# Tuning an antibody against a FeoA-like domain

Target, a bacterial ferrous iron transporter FeoA-like domain-containing protein: MKELNLLQAELGRNFVIEKIDLDKESKLRLHTMGIHARNIYVKTGGNSASPVLISNVSNMSTPIALGQNLASNIYISYIHAPH

Starting antibody Fv: VH: QVQLVQSGAEVKETGESLNISCKVSGNSITLLPISWVRQMPGNGLEWMGRIFPVLSETNYRPSFQGHVTISADKSTSTAYLQWRSLKASDTAMYYCARQYDESDGGGPGSDGLAIWGQGTMVTVSS VL: EIVMTQSPLTLPVTPGAPASISCRSSQSRLDSSGNPDLDWYLQKPGQSPQLLIYLDVVRASGVPDRFSGSGSGTDFTLKISRVEAEDVGVYYCMQDDETLDFGQGTRLEIK

The two are predicted to dock like this:
């Protein structure tokens, strides 16, 4: 297990979206919602049994709700704190 | 508006080292990945590699790995492309590029390389 | 790492006429690390490249609607509904996967 997906992400930790492994129609929908590859987010809600809530850290936007199928195909990496 | 401002043109000899820079200017608070793209005289665009500063990750096109080093200084929002020993074939225009982010202050973000530096011409004579 | 093949390599066009540029990937989506995205870039004479299209079909901000992208799988097309003099330059496709792979370029000329 090498890749961490958004469904597995810890609440309250900042992460970057490394890639979105979904069909193009789904990627276009996510793009319209403000979800972009290589952007920085924080998970504010959800677990393996509920919808995932994320917010873009750069603009502190309204949380975006994602179904578990979408979230399981969005791959992330946690951000290390700046020194 | 956010800009990528590159260091000036360089004229070097084979075997010399070189470090060129790409500074993010403006009110960007995001350290998005920065790519380096080479364009040899009369030729097309060639992606060399990318640094993702917040992850401390660097990805290279295999043909460039070991020949160049890509790095970044987060405190100055500057990415670097470095050679330890230049070759004549390193003569080219070098661009840095990154995606546009909503926090850059101009509209919706893009997943493509929407922001490009002005280019740094490197000339290496033997 | 994949090869992106553009066709034609040189495209002379009468002003006002439509233009079409093809881009083919050497790698299917099944062989890539996911569903890679296809971008189109224009480099006007003496300028840095500029983004035209990303996510196969999305126009970048400020790009006129006469530019459109289409395609899927390994075959992609950029269309310009009516070519204008300012459209002169070299067009590159680029597949965004584990590496970013540019096509060799298509030089659009006004005849």
């Amino acid at each position: 297990m090498k890749e961490l997906n958004l469904l597995q992400a810890e609440l309250g930790r900042n992460f970057v979206i490394e890639k979105i492994d979904l069909d193009k129609e789904s990627k276009l929908r996510l793009h319209t919602m403000g979800i972009h590859a290589r952007n920085i987010y924080v998970k504010t809600g959800g677990n393996s049994a509920s919808p995932v809530l994320i917010s873009n850290v750069s603009n502190m936007s309204t949380p975006i709700a994602l179904g578990q199928n979408l979230a399981s195909n969005i791959y992330i990496s946690y951000i290390h704190a700046p020194h | 508006q956010v800009q990528l401002v590159q260091s000036g043109a360089e004229v070097k000899e084979t075997g010399e080292s070189l470090n060129i820079s790409c500074k993010v200017s403006g009110n960007s608070i995001t350290l998005l990945p920065i790519s380096w793209v080479r364009q040899m005289p009369g030729n097309g665009l060639e992606w060399m590699g990318r640094i993702f500063p917040v992850l401390s990750e660097t990805n290279y096109r295999p043909s460039f790995q070991g020949h160049v080093t890509i790095s970044a200084d987060k405190s100055t929002s500057t990415a670097y492309l470095q050679w330890r020993s230049l070759k004549a074939s390193d003569t080219a225009m070098y661009y840095c590029a990154r995606q546009y982010d909503e926090s850059d202050g101009g509209g919706p973000g893009s997943d493509g390389l929407a922001i490009w530096g002005q280019g740094t011409m490197v000339t290496v004579s033997s | 790492e994949i090869v992106m093949t553009q066709s034609p390599l040189t495209l002379p066009v009468t002003p006002g006429a439509p233009a079409s540029i093809s881009c083919r990937s050497s790698q299917s989506r099944l062989d890539s690390s996911g569903n890679p995205d296809l971008d189109w870039y224009l480099q006007k004479p003496g300028q840095s490249p500029q983004l035209l299209i990303y996510l196969d079909v999305v126009r970048a901000s400020g790009v006129p609607d006469r530019f459109s992208g289409s395609g899927s799988g390994t075959d992609f097309t950029l269309k310009i509904s009516r070519v204008e003099a300012e459209d002169v330059g070299v067009y590159y496709c680029m597949q965004d996967d584990e590496t970013l792979d540019f096509g060799q370029g298509t030089r659009l000329e006004i005849k």

The site spans a helix carrying target K24, K27, L28 and H31, strands carrying V16, E18, R38 and S77, and nearby loops. The light chain mostly faces the helix, while the heavy chain covers the strands and the H36–A37 loop. Residues labelled heavy or light belong to the antibody, numbered sequentially along each chain, and all others belong to the target.

Every structure and binding outcome here is computed, and none is measured. The starting design is our first lead.

## Round 1: light G34→E + D37→E

The predicted effect of this CDR-L1 pair is a looser hold on the target. Light D37 forms salt bridges with target K24 and K27, but glutamate loses steady contact despite its identical charge, so side-chain length may matter here. Light E34 reaches K19, where glycine only grazed D21, apparently without making up the loss.

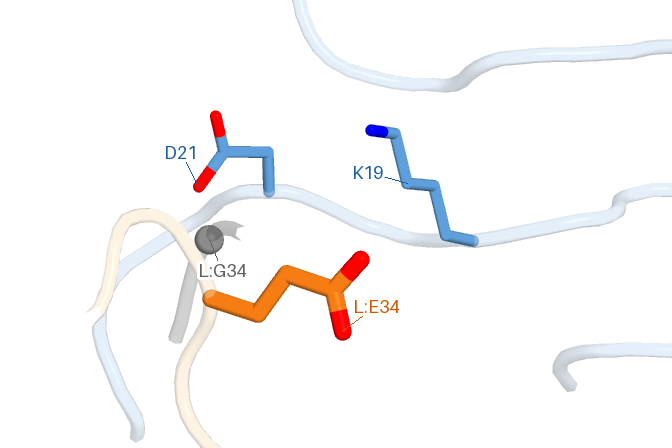
Light G34→E near target K19 and D21, with the old side chain gray, the new one orange and target residues blue. Here and below, any dashes link polar atoms that lie close in one sampled model; some don't hold up in repeat predictions, and the text doesn't count them.

## Round 2: heavy D101→Q + light L55→N

With these substitutions, the target is expected to find the antibody a far looser partner, and no reliable pose emerges. Light L55, in CDR-L2, normally rests against target L28 and H31, while heavy D101, in CDR-H3, only brushes N39 and S58. Putting a polar amide against a hydrophobic patch is the likelier cause, though neither change is tested alone.

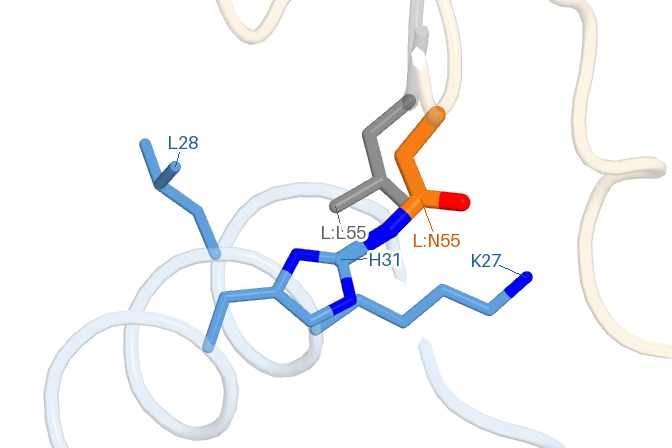
Light L55→N with target K27, L28 and H31.

## Round 3: heavy F52→W + E102→D

Versus the current lead, this variant is predicted to bind worse. Heavy F52, in CDR-H2, sits against target V16 and R38. Tryptophan merely grazes R38, and nearby heavy L55 also loses V16, suggesting that the larger ring fits poorly. Heavy 102 stays peripheral with either acid, and a new contact between heavy L31 and I40 does not rescue the design.

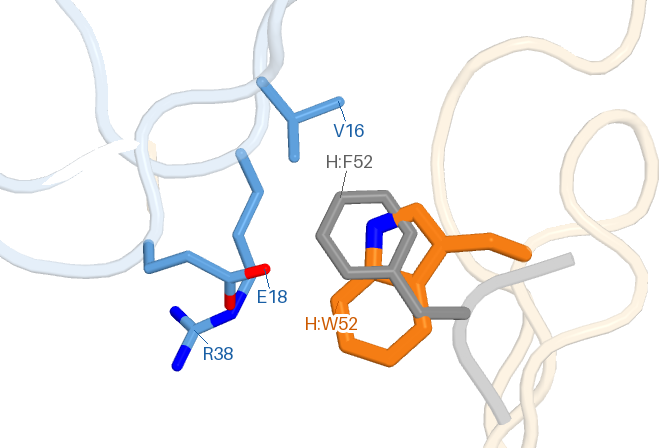
Heavy F52→W with target V16, E18 and R38.

## Round 4: light Y54→M + V57→L

When these are applied, modelled binding weakens. Light Y54, a framework residue, both lies against target H31 and hydrogen-bonds to it. Methionine keeps only the packing, although heavy D111 picks up a bond to H31. Light L57 meets L28 just as valine did, and light N35 loses its bond to the L22 backbone. The missing tyrosine hydroxyl plausibly contributes.

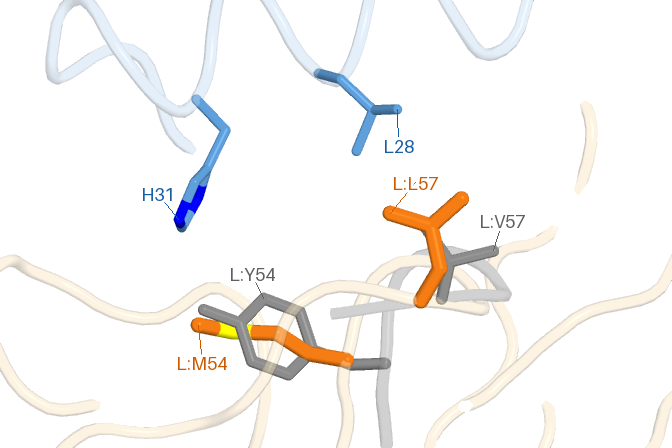
Light Y54→M + V57→L with target L28 and H31.

## Round 5: light S33→K + N35→S

This CDR-L1 pair gives a tighter predicted hold and becomes the current lead. Light S33 hardly reached target K19, whereas the long, positive lysine lies along acidic D21 and hydrogen-bonds to N73. Light S35 gives up asparagine's bond to the L22 backbone but keeps the main-chain bond to K27. The lysine's reach is an appealing explanation, though the credit belongs to the pair.

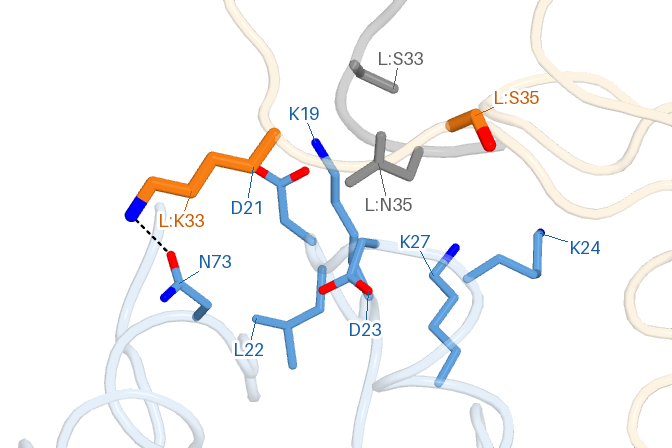
Light S33→K + N35→S with target K19, D21, L22, D23, K24, K27 and N73.

## Round 6: heavy L32→P + light G34→M

The target is predicted to find this a much looser partner, and the pose shifts. Heavy 32, in CDR-H1, loses its faint contact with target R38 and N39. Light 34 trades a backbone bond to D21 for packing against D23. Heavy I29 gains I40, but heavy P33 leaves R38 and heavy F52 leaves V16. Either proline's rigidity or methionine's bulk could be displacing the loops.

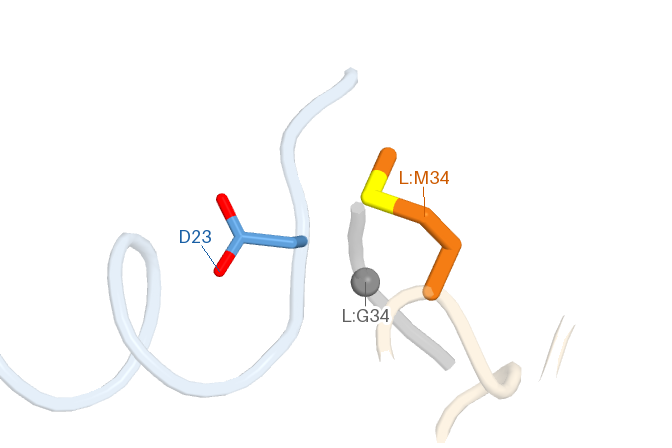
Light G34→M near target D23, with the old binder laid onto the new pose.

## Round 7: heavy L55→I + light G34→N

Computed binding is about equal to that of the current lead, which stays. Heavy L55, in CDR-H2, covers target V16, E18 and S77, while isoleucine retains only V16. Light N34 skims D21 without glycine's backbone bond. Heavy G109 gains a backbone bond to H31, which may offset these losses.

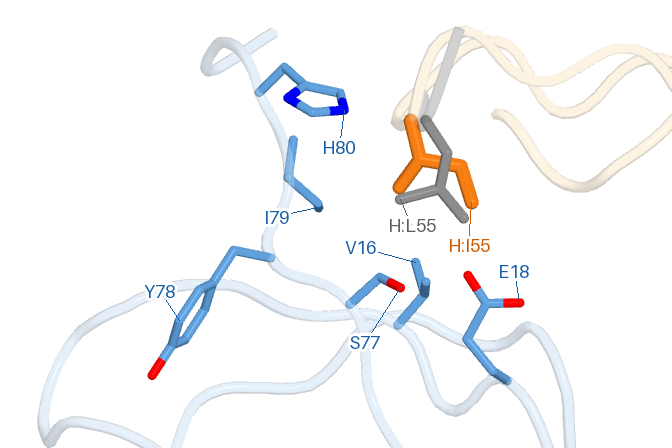
Heavy L55→I with target V16, E18, S77, Y78, I79 and H80.

## Round 8: heavy D101→L + light G34→S

With this pair, binding should strengthen according to the prediction, and both substitutions are carried forward. Their own contacts do not explain the gain: heavy L101 still only brushes target N39 and S58, and light S34 keeps the backbone bond to D21. Heavy Q99, however, gains a hydrogen bond to R38, perhaps through a small adjustment of CDR-H3.

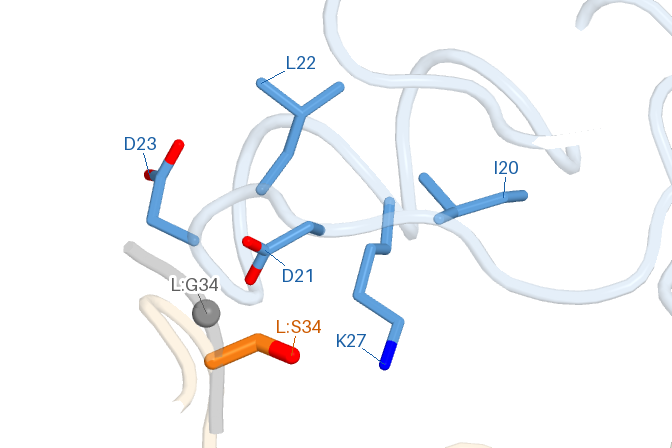
Light G34→S with target I20, D21, L22, D23 and K27.

## Round 9: light S35→Y + Y54→D

The predicted hold is far looser, with no dependable placement on the target. Light S35 sits at the fringe of target K24 and K27, where a tyrosine may be too bulky. Aspartate at light 54 removes the aromatic ring that supports H31. Either change could be responsible.

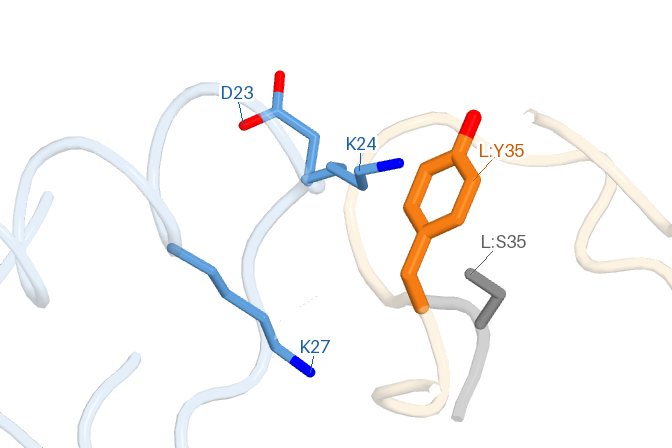
Light S35→Y with target D23, K24 and K27.

## Round 10: heavy L32→H + light L55→Q

The target is expected to find this a far looser partner, and the complex cannot be modelled with confidence. In the current lead, heavy L32 rests against target N39, and light L55 against L28 and H31. Both become more polar. As in round 2, an amide at light 55 accompanies a large drop, suggesting that this spot needs a hydrophobic side chain.

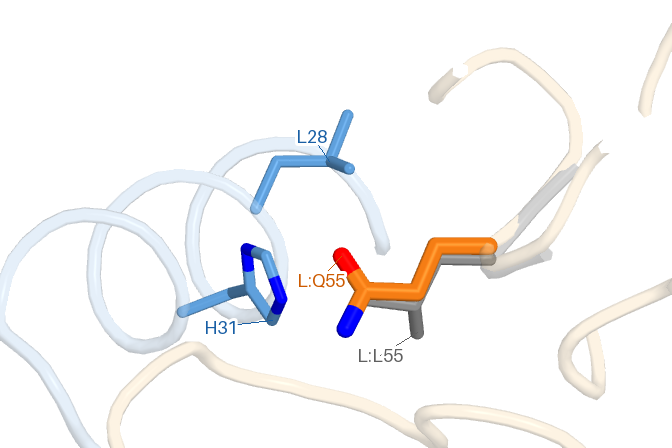
Light L55→Q with target L28 and H31, the variant laid onto the earlier design's pose.

## Round 11: heavy L31→N + light K33→S

Against the current lead, predicted binding is far worse. Serine at light 33 still hydrogen-bonds to target D21, but loses lysine's packing there and its link to N73. Heavy N31 still meets I40, though an amide is a less natural partner for isoleucine, and heavy Q99 loses its bond to R38. This fits a role for the lysine without isolating it.

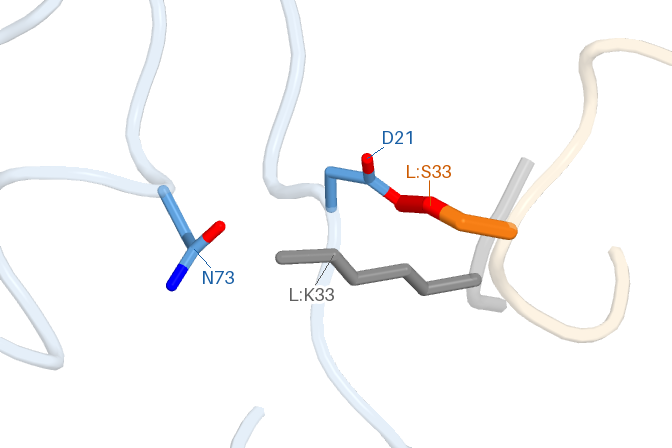
Light K33→S with target D21 and N73.

## Round 12: heavy S110→T + light S34→G

When these are applied, modelled binding stays about the same, and neither is kept. Heavy 110 makes no lasting contact as serine or threonine. Light G34 loses the backbone bond to target D21 and just skims D21 and L22. Undoing this half of round 8 costs little here, hinting that heavy L101 mattered more.

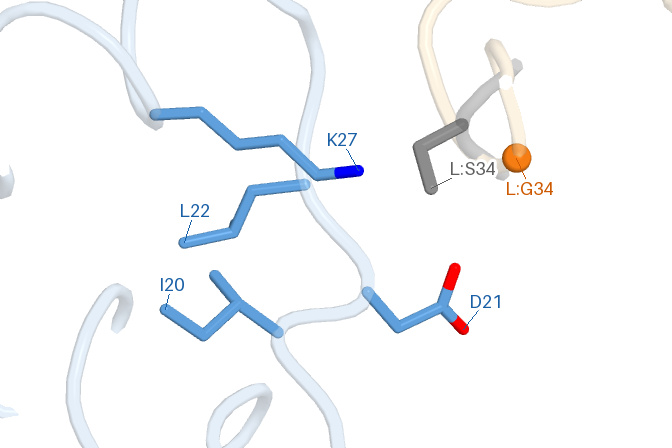
Light S34→G with target I20, D21, L22 and K27.

## Round 13: heavy P33→L + light Y54→G

The result is a much looser predicted hold. Heavy L33, in CDR-H1, meets target R38 as proline did, but glycine at light 54 abandons H31 altogether. The bonds from heavy Q99 to R38 and light K33 to N73 also vanish. Every replacement of light Y54 has fared worse, albeit always alongside another substitution.

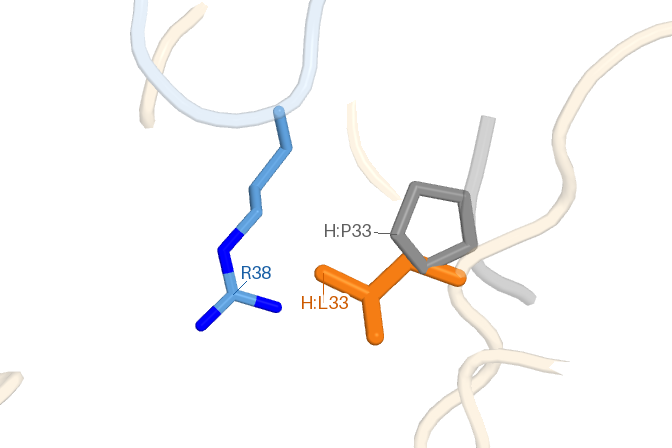
Heavy P33→L with target R38.

## Round 14: heavy L55→I + light S34→G

The target is predicted to find this a looser partner. Heavy L55 now spans target V16, S77 and I79, and isoleucine again keeps only V16. Light G34 preserves the backbone bond to D21, but light K33 no longer lies against that residue. Each substitution appeared earlier in a neutral pair, so their cost seems to depend on context.

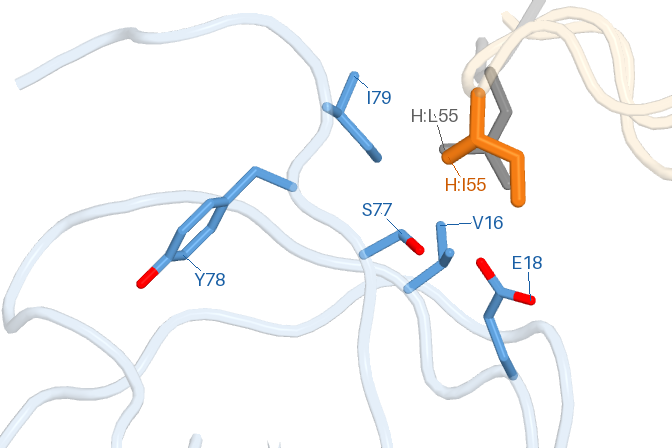
Heavy L55→I with target V16, E18, S77, Y78 and I79.

## Round 15: heavy G109→S + light K33→R

This variant is computed to bind about as well as the current lead, which stays. Arginine keeps the positive charge but loses lysine's bonds to target D21 and N73, only grazing D21, L22 and D23. CDR-H3 may compensate: heavy S109 settles against H36, which glycine hardly reached, and heavy D111 gains a bond to the A37 backbone.

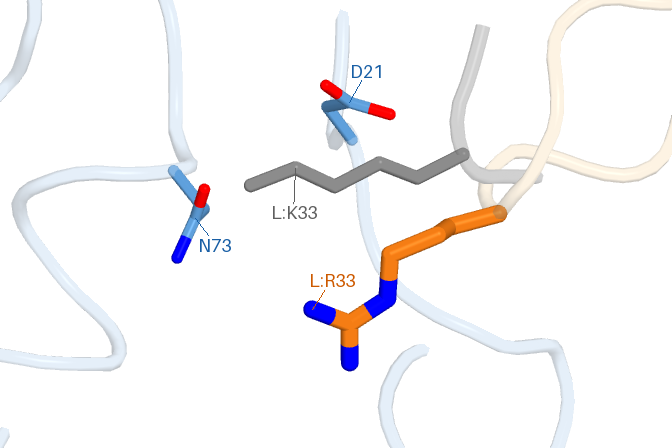
Light K33→R with target D21 and N73.

## Round 16: heavy T30→D + E57→R

With this pair, predicted binding strengthens, and the variant becomes the current lead. Heavy E57, in CDR-H2, placed a negative charge beside target E18, and arginine turns that repulsion into a salt bridge. Heavy 30 goes from no stable contact to brushing I40, while heavy D111 gains contacts with A37 and R38. The charge reversal is the likeliest contributor, though it is not tested alone.

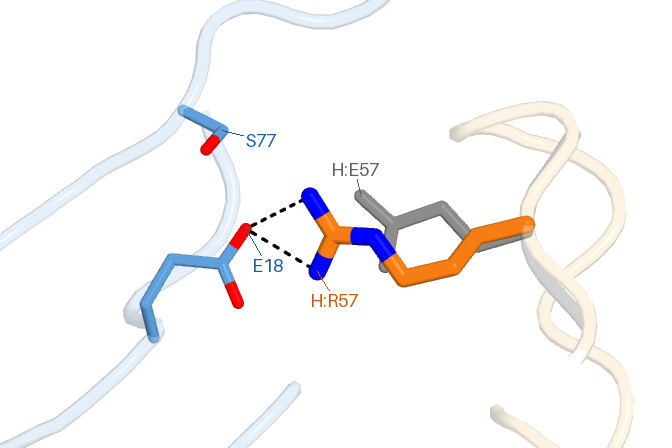
Heavy E57→R with target E18 and S77.

## The best design

The round 16 design is the best overall, with a confidently modelled interface and far better predicted binding than the start. It carries heavy T30→D + E57→R + D101→L and light S33→K + G34→S + N35→S.

Final sequence: VH: QVQLVQSGAEVKETGESLNISCKVSGNSIDLLPISWVRQMPGNGLEWMGRIFPVLSRTNYRPSFQGHVTISADKSTSTAYLQWRSLKASDTAMYYCARQYLESDGGGPGSDGLAIWGQGTMVTVSS VL: EIVMTQSPLTLPVTPGAPASISCRSSQSRLDSKSSPDLDWYLQKPGQSPQLLIYLDVVRASGVPDRFSGSGSGTDFTLKISRVEAEDVGVYYCMQDDETLDFGQGTRLEIK

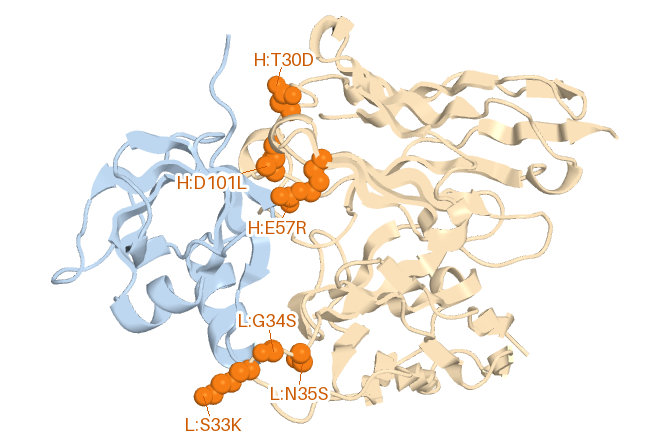
The whole final complex, with the target pale blue, the binder pale orange and side chains that differ from the start as orange spheres.

## What this target wants

On the helix, the predictions favor aspartates at light 37 and 56 for the lysine patch of target K24 and K27. They also favor hydrophobic light L55 and V57 over L28, and light Y54, whose ring and hydroxyl suit H31. Beside the acidic D21–D23 loop, they prefer a long, positive side chain at light 33 and small ones at 34 and 35, although K33's contact in the final model is a main-chain bond to D23.

On the strands, they favor heavy F52 and L55 against target V16, heavy V54 against I79, and arginine at heavy 57 opposite E18. Target R38 draws packing from heavy P33 and F52, hydrogen bonds from heavy Q99 and D111, and a salt bridge from light D96. Leucines at heavy 31, 32 and 101 look worth keeping.

Since every substitution came in a pair, single-position lessons remain inferences. The predictions argue against amides at light 55, losing light Y54, lengthening light D37, enlarging heavy F52, and leaving an acid facing target E18.